# Engineering a nanobody against pectate lyase

The target is a pectate lyase from Streptomyces.

Target sequence: MIGGGAQNASDKVFQFNGAGKLTITGFHVEDFGKLARSCGNCKTRVRRTIVLSDLDATAPGKTLVGIDSNFGDTATLSRIRVTGDTRKKLTTCVRFKSNSSGKEPAELGTAADGTFCRFTSSDITYK

Starting nanobody, numbered sequentially like the target: QVQLQESGGGLVQPGGSLRLSCSASGSLSNMVYVGWYRQALGKQRELVANIFGRDKIDYIDSVKGRFTISRDNAKNMVYLQMNSLKPEDTAVYFCNALYLINAIYLTFEGYWGQGTQVTVSS

Co-folded model of the target and the binder:
């Protein structure tokens, strides 16, 4: 696994547990849980930045990116192409309230807020 | 910069076999993902088979038991062995590889080959 932790597609493709920045570009993911996740239950509180660009995502999939917004994590998305999500089940960005207890972190929201989940409708193309 | 080039496509009869190759310029030591994708005329590009990390291999259901993905790190080659080919396997086949290009900023960049045509027709 990589320093941020890449995993198979059944749960998380890129698990990012380290501090700093994760950038993924030029990739096509299908049949996934989360494409990228900053750590949701790590004991160390650190801020993480995720950048996703020039990606193809084919449904089924649950989430492109999940971040711990209470730690100050951010996710920036651009040039994202979504195929086959006709029932609108794919969530683009999920903000979580992370904890150090090992328990499932609470979901705070999914909207593009400009602060933590950074993208606009022009960044995502659906077909 | 990494360059990928597919080869091994062609015209084959139903039930036949082809072996696709994806050659990579440069070392495979930083390659964290490779996948074979295909795009049939008028269809969306779809995943066929992939390798995550060292040895996590997955296939879509329609090719399980017929296709085998593998790689040879010494030769910088990734392969897709296709057996028992069917007309519905007709497509342009692409390889995509994701490389760790900056360990300080944990940057992964993906590269695509140009594609190779596979046509299964009697």

Every structure and effect described here is a prediction, and none comes from measurement.

## CDR3 and its neighbours

Step 1 makes N96S + L98E in the binder's CDR3. N96 hydrogen-bonds to the backbone of target G26, and L98 lies against target F14 and F27. The pair is predicted to be severely damaging, so the starting design remains the parent, the best design so far. No reliable binding mode emerges. Burying a carboxylate between two phenyl rings is a likely cost, although the shorter serine may also miss the hydrogen bond.

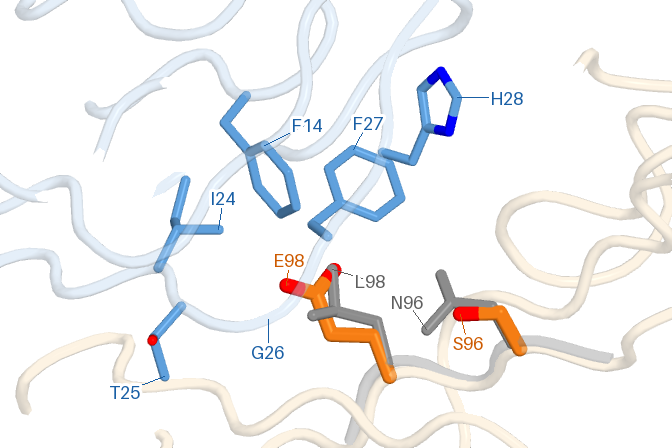
N96S + L98E is laid onto the parent's pose, with old side chains gray, new ones orange and target residues, including F14, G26 and F27, blue. These views use one predicted model apiece and draw its polar contacts as dashes; only those that persist from model to model count as bonds in the text.

Step 2, Y33V + T107V, changes a CDR1 ring that rests on target F27 and a CDR3 threonine that meets target T23. It is predicted to be strongly deleterious and is discarded. The nanobody can no longer be placed with confidence. Valine may be too short to replace the ring, but the two effects cannot be separated.

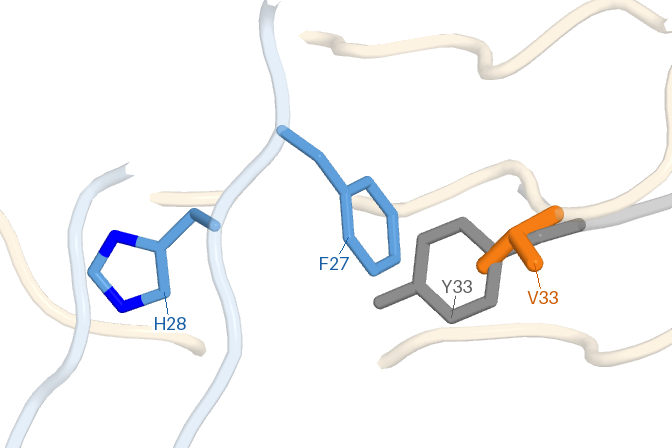
Y33V is shown beside target F27 and H28.

Step 3 combines K56I + L106I + T107R. In the parent, K56 touches target N8 and T107 touches target T23, while L106 contacts target I2, F16 and L22 and pairs its backbone with T23. The combination is predicted to be neutral, and the parent stays. I56 has no lasting partner, I106 keeps all its predecessor's contacts except I2, and R107 still meets T23. The surviving backbone pairing may explain the tolerance.

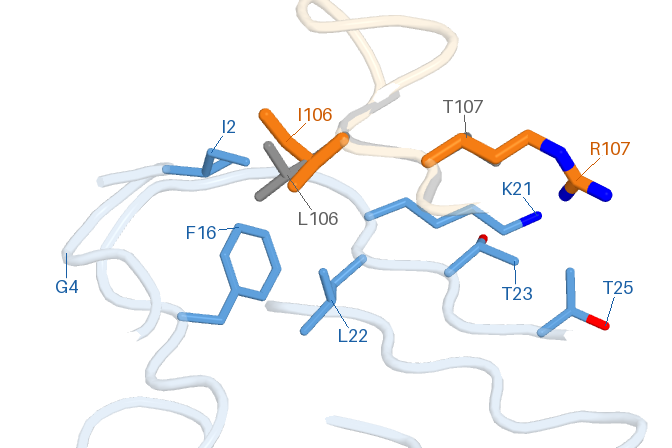
L106I + T107R appears with target I2, F16, L22 and T23.

Step 4 introduces K56H + L106F + T107V at the same positions, which face target N8, the I2, F16 and L22 cluster, and T23, respectively. This set is predicted to be highly damaging and is dropped. With no dependable complex to inspect, crowding by the bulky phenylalanine is only one possible cause.

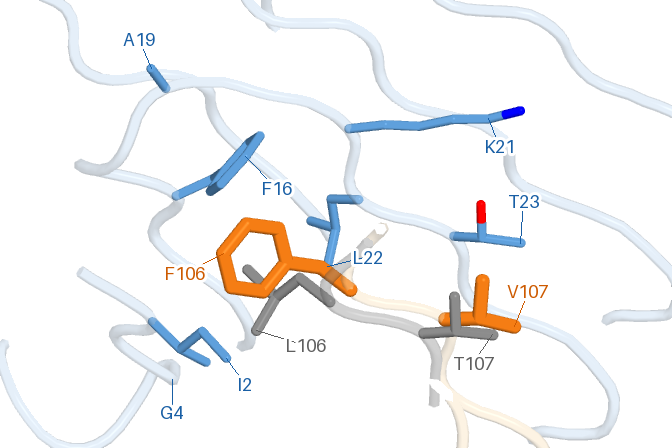
L106F + T107V is drawn near target F16, L22 and T23.

Step 5 makes L106I alone, replacing the leucine that lies against target I2, F16 and L22. The mutation is predicted to be beneficial, and the variant becomes the parent. I106 concentrates its side-chain contact on L22, and its backbone now hydrogen-bonds to target K21 as well as T23. Beta-branched residues favor extended conformations, so isoleucine plausibly helps CDR3 pair with this target strand. By inference, K56I, T107R or both offset the benefit in step 3.

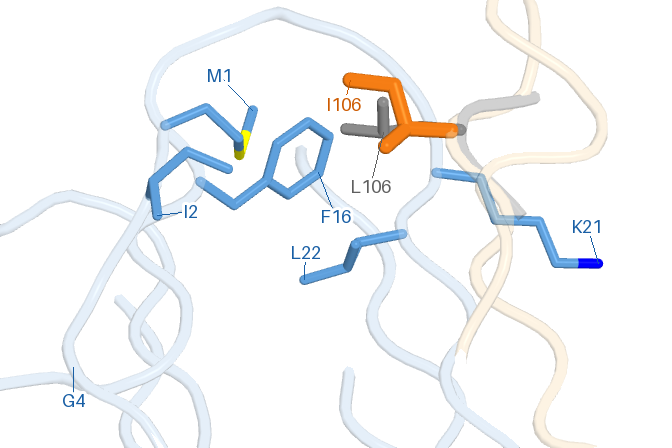
L106I is shown with target F16, K21 and L22.

## CDR2 and the paired strand

Step 6 is F52T + F108Y + G110Q. Binder F52 has no persistent contact in this parent. F108 sits against target F14 and L22 and pairs its backbone with T23 and T25, and binder G110 also pairs with T25. Together the mutations are predicted to be very deleterious, and none is kept. No clear pose remains; a side chain at position 110 may disturb the pairing, though any of the three could contribute.

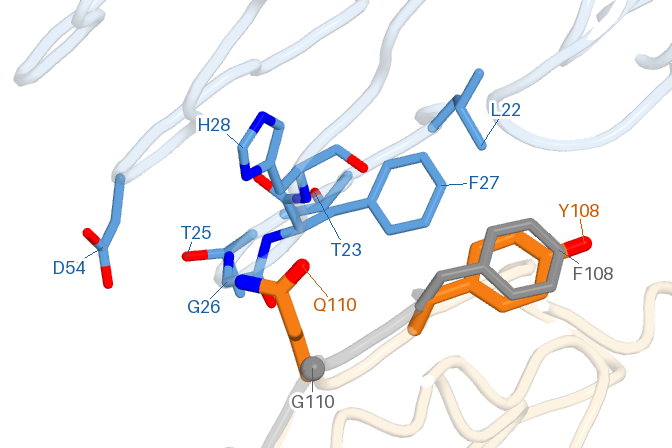
F108Y + G110Q is overlaid on the parent's pose near target L22, T23 and T25.

In step 7, N50Q + I106N alters a CDR2 residue with no regular partner and the isoleucine that meets target K21, L22 and T23. Predicted to be severely damaging, the pair is rejected. The complex becomes uncertain, perhaps because asparagine is a poorer strand former and too polar for L22.

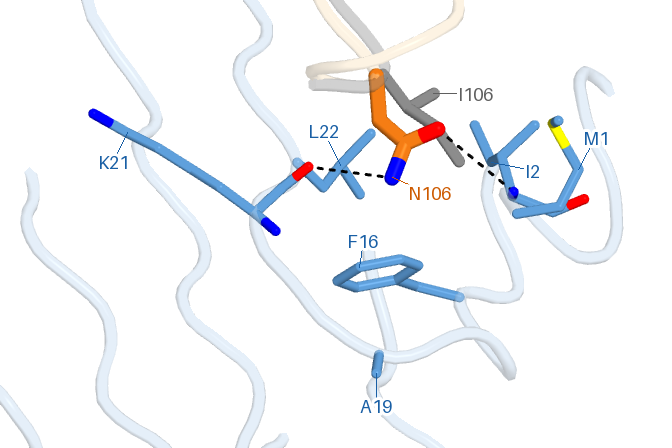
I106N appears beside target F16, K21 and L22.

Step 8, D58N, removes a charge from a CDR2 position that makes no sustained contact. The change is predicted to be tolerated, without gain, and is not carried forward. N58 does not engage the target either, which probably explains the indifference.

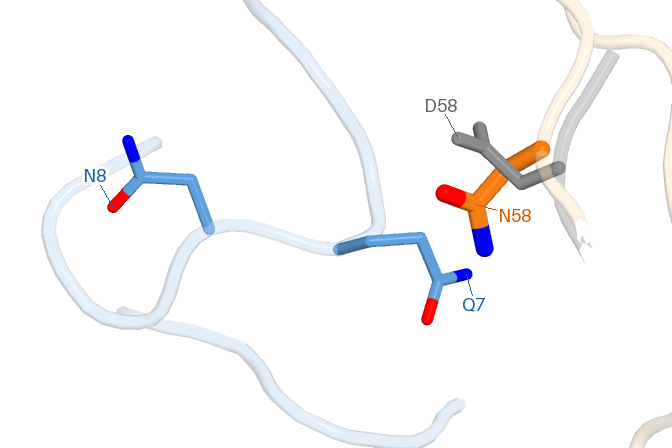
D58N is drawn with target Q7 and N8.

Step 9 applies F52L + D55G to two other CDR2 residues that lack consistent target partners. It is predicted to be strongly deleterious, leaving the parent unchanged. No trustworthy pose results, and the parent's contacts do not explain why. An effect on the loop's own shape is possible.

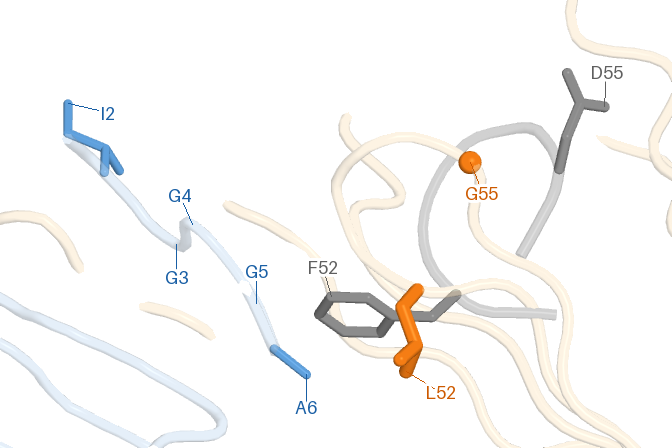
F52L + D55G is shown near target residues I2 through A6.

Step 10 makes T107E + Y111D, where T107 rests on target T23 and Y111 only grazes target G26. These mutations are predicted to be highly damaging and are set aside. The binding mode is unresolved. Two new carboxylates close to binder E109 might destabilize the paired strand through repulsion, or the tyrosine might be needed to support the loop.

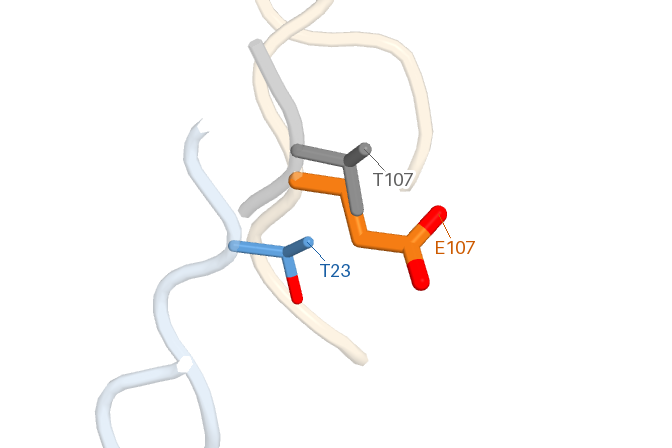
T107E appears next to target T23.

Step 11, Y59L + I106M, changes a CDR2 tyrosine without a stable contact and the isoleucine lying on target L22. The result is predicted to be severely deleterious, so the parent stands. The variant has no convincing placement. Losing beta branching at position 106 would fit step 5, but Y59L may share responsibility.

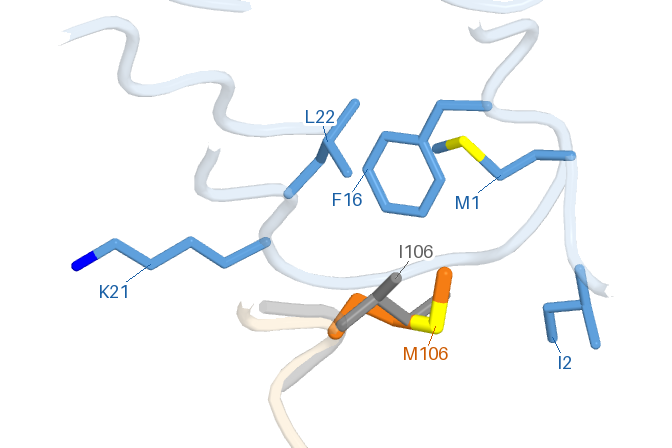
I106M is drawn among target F16, K21 and L22.

## Around target F27 and the N-terminal segment

Step 12 makes N96L, replacing the amide that hydrogen-bonds to the backbone of target G26. This mutation is predicted to be strongly damaging and is not retained. No well-defined complex forms in the prediction. A leucine side chain cannot make that hydrogen bond, and in this parent it apparently gains too little in return.

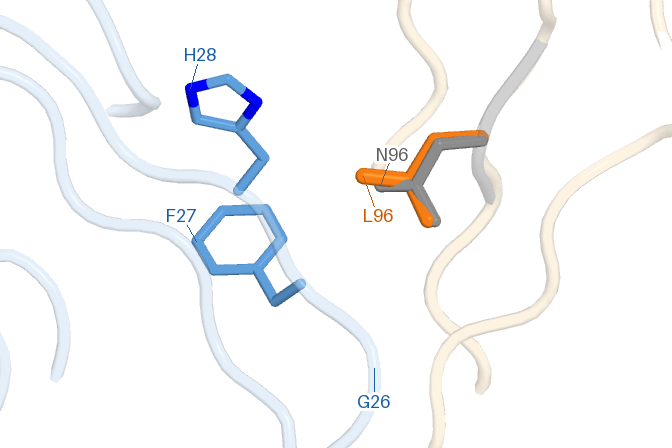
N96L is laid onto the parent's pose beside target G26, F27 and H28.

Step 13 combines Y33F + N96L + Y105D. Y33 leans on target F27, N96 bonds to target G26, and Y105 brushes target K21. The trio is predicted to be advantageous and defines the new parent. F33 stays on F27, L96 lies against target F27 and H28, and D105 remains only marginally in contact with K21. Elsewhere, binder F52 gains target A6, while binder R45 loses its hydrogen bond to target H28 and its salt bridge to target D56.

Comparison with step 12 shows that a mutation's fate depends on its company. Removing the hydroxyl at position 33 may create a more suitable nonpolar setting for L96, but a contribution from D105 cannot be excluded.

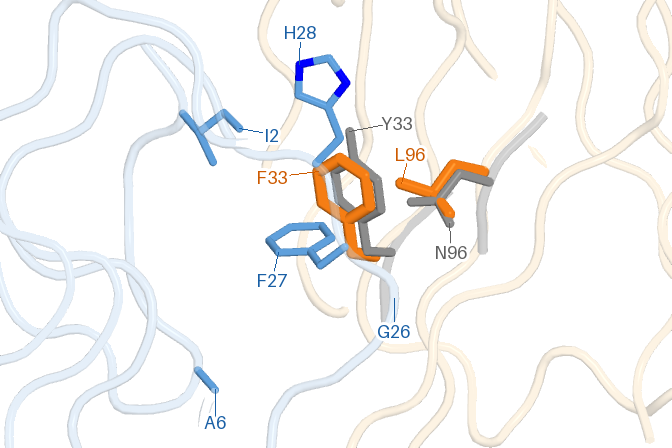
Y33F + N96L is shown with target G26, F27 and H28.

Step 14 is F52V + D58A + G110H. F52 now spans target G4, G5, A6, V13 and F14, D58 has no regular partner, and G110 pairs with target T25. The set is predicted to be highly deleterious and is discarded. No credible pose survives. Both shrinking the ring and enlarging the glycine are plausible causes, and step 6 alters the same two positions with a similar result.

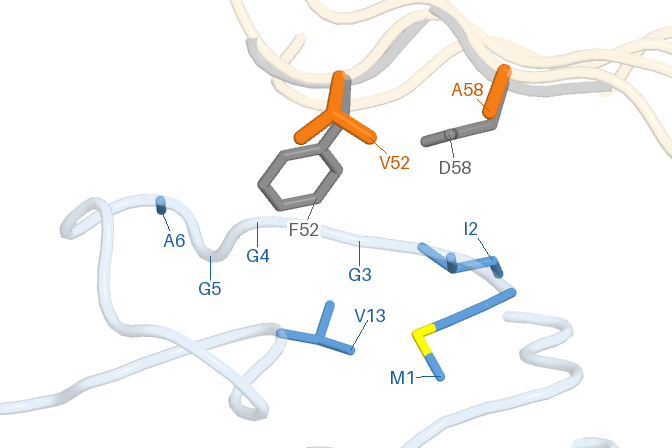
F52V + D58A is superimposed on the parent's pose near target G4, G5, A6 and V13.

Step 15 makes L96T + E109L, where L96 contacts target F27 and H28 and E109 contacts target T25. This pair is predicted to be very damaging, and the parent is kept. The nanobody shifts: T96 has no lasting contact, L109 still meets T25, and F52 leaves target G4. New contacts from binder Y37 to target H28 and binder D105 to target K21 evidently do not compensate. Lost nonpolar packing at position 96 is a likely cost, though it is not isolated.

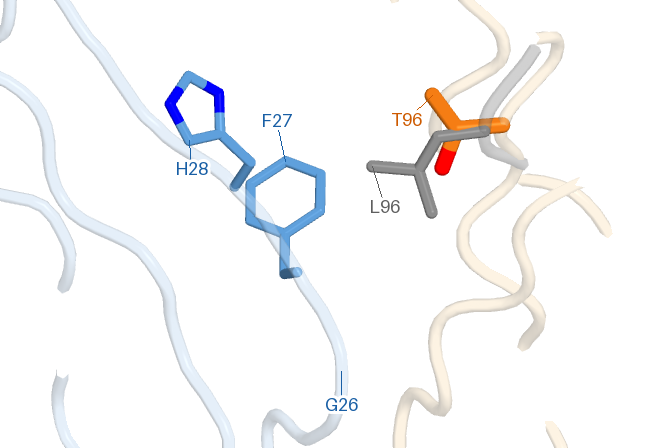
L96T appears beside target G26, F27 and H28.

## The rim and the aromatic core

Step 16 introduces K56R + E109R. K56 only skims target G4, and E109 lies against target T25. The double mutation is predicted to be beneficial and passes into the parent. In an adjusted pose, R56 reaches target S10, R109 keeps T25, and binder F52 gives up target G4 and G5. Arginine's reach may help at position 56, while its aliphatic stem may preserve packing at 109. Neither mutation can be credited alone.

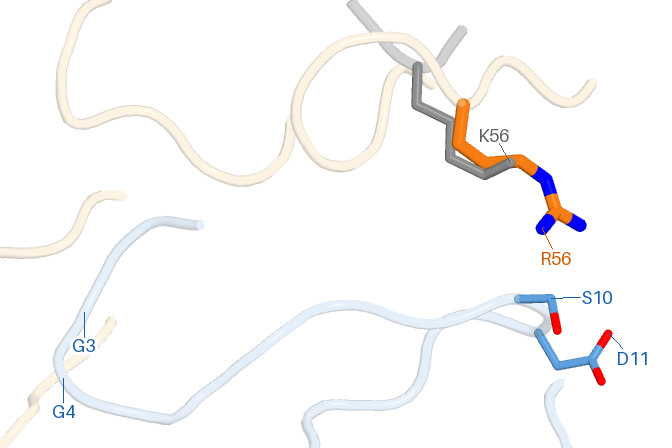
K56R is drawn with target G4, S10 and D11.

Step 17, L98I + F108Y, changes two residues that share target F14; L98 also touches target F27, and F108 target L22. The combination is predicted to be strongly deleterious and is dropped. As the pose moves, I98 loses F14 while Y108 adds F27. Binder F33 leaves F27, binder L47 loses its hydrogen bond to target E30, and binder Y37 trades its bond to the backbone of target H28 for another to that residue. Altered core packing seems to spread across the interface.

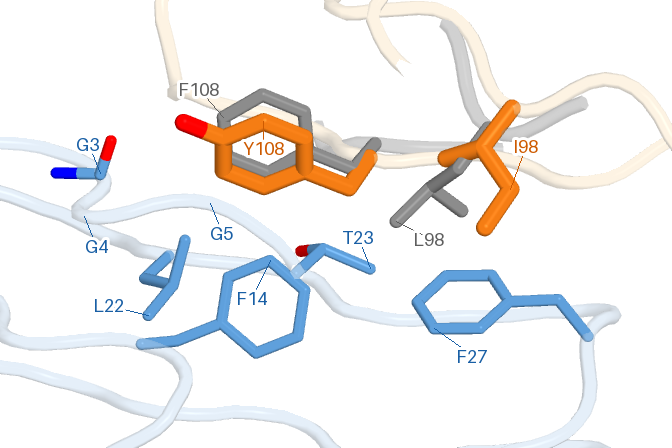
L98I + F108Y is shown among target F14, L22 and F27.

Step 18 makes F108Y alone, at the residue that contacts target F14 and L22 and pairs with T23 and T25. The mutation is predicted to be neutral, and the parent keeps phenylalanine. Y108 preserves all these contacts despite some movement of the nanobody. The hydroxyl therefore seems acceptable, which implicates L98I in step 17, either by itself or together with tyrosine.

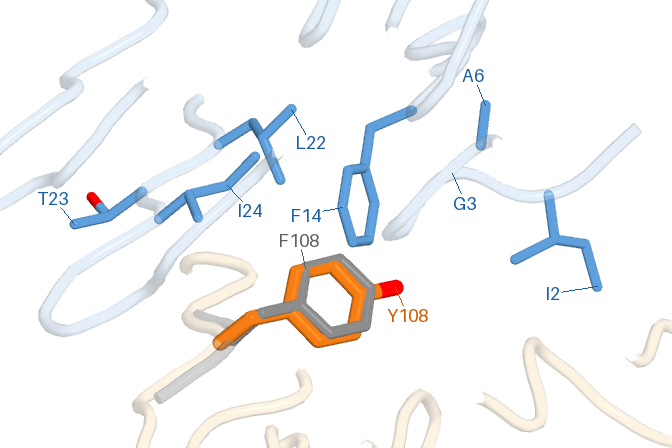
F108Y appears with target F14, L22 and T23.

## The whole interface

The best design is the variant from step 16, carrying Y33F + K56R + N96L + Y105D + L106I + E109R. Together these mutations are predicted to be highly advantageous relative to the start, and the interface is modelled with confidence.

Final sequence: QVQLQESGGGLVQPGGSLRLSCSASGSLSNMVFVGWYRQALGKQRELVANIFGRDRIDYIDSVKGRFTISRDNAKNMVYLQMNSLKPEDTAVYFCLALYLINAIDITFRGYWGQGTQVTVSS

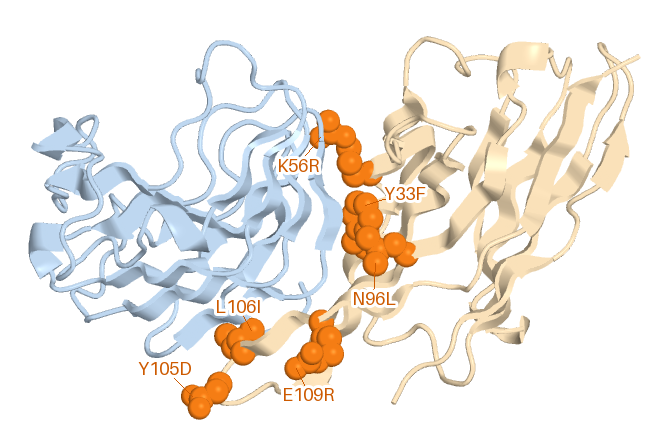
The final complex shows the target in pale blue and the binder in pale orange, with side chains that differ from the start as orange spheres.

The predictions favor a CDR3 that runs along the target strand from K21 to T25, held by backbone hydrogen bonds from binder positions 106, 108 and 110. Isoleucine is the preferred residue among those tried at 106, and either phenylalanine or tyrosine suits 108. Glycine is the safest choice at 110, although it is never changed alone.

They also favor a nonpolar cover for target F14 and F27, supplied by binder V32, F33, F52, L96, L98 and F108. Shape appears to matter, since the leucine-to-isoleucine exchange that helps at 106 is suspect at 98. Leucine at 96 is favored in the company of F33 and D105, but not on its own. Around this core, framework Y37 and W112 hold target H28, and L47 holds target E30. At the rim, arginines at 56 and 109 are favored as a pair.

The predictions argue against polar or charged residues at 98 and 106, smaller nonaromatic side chains at 33 and 52, and added acidic residues at 107 and 111. These warnings all come from combined mutations, so they mark likely risks rather than isolated causes.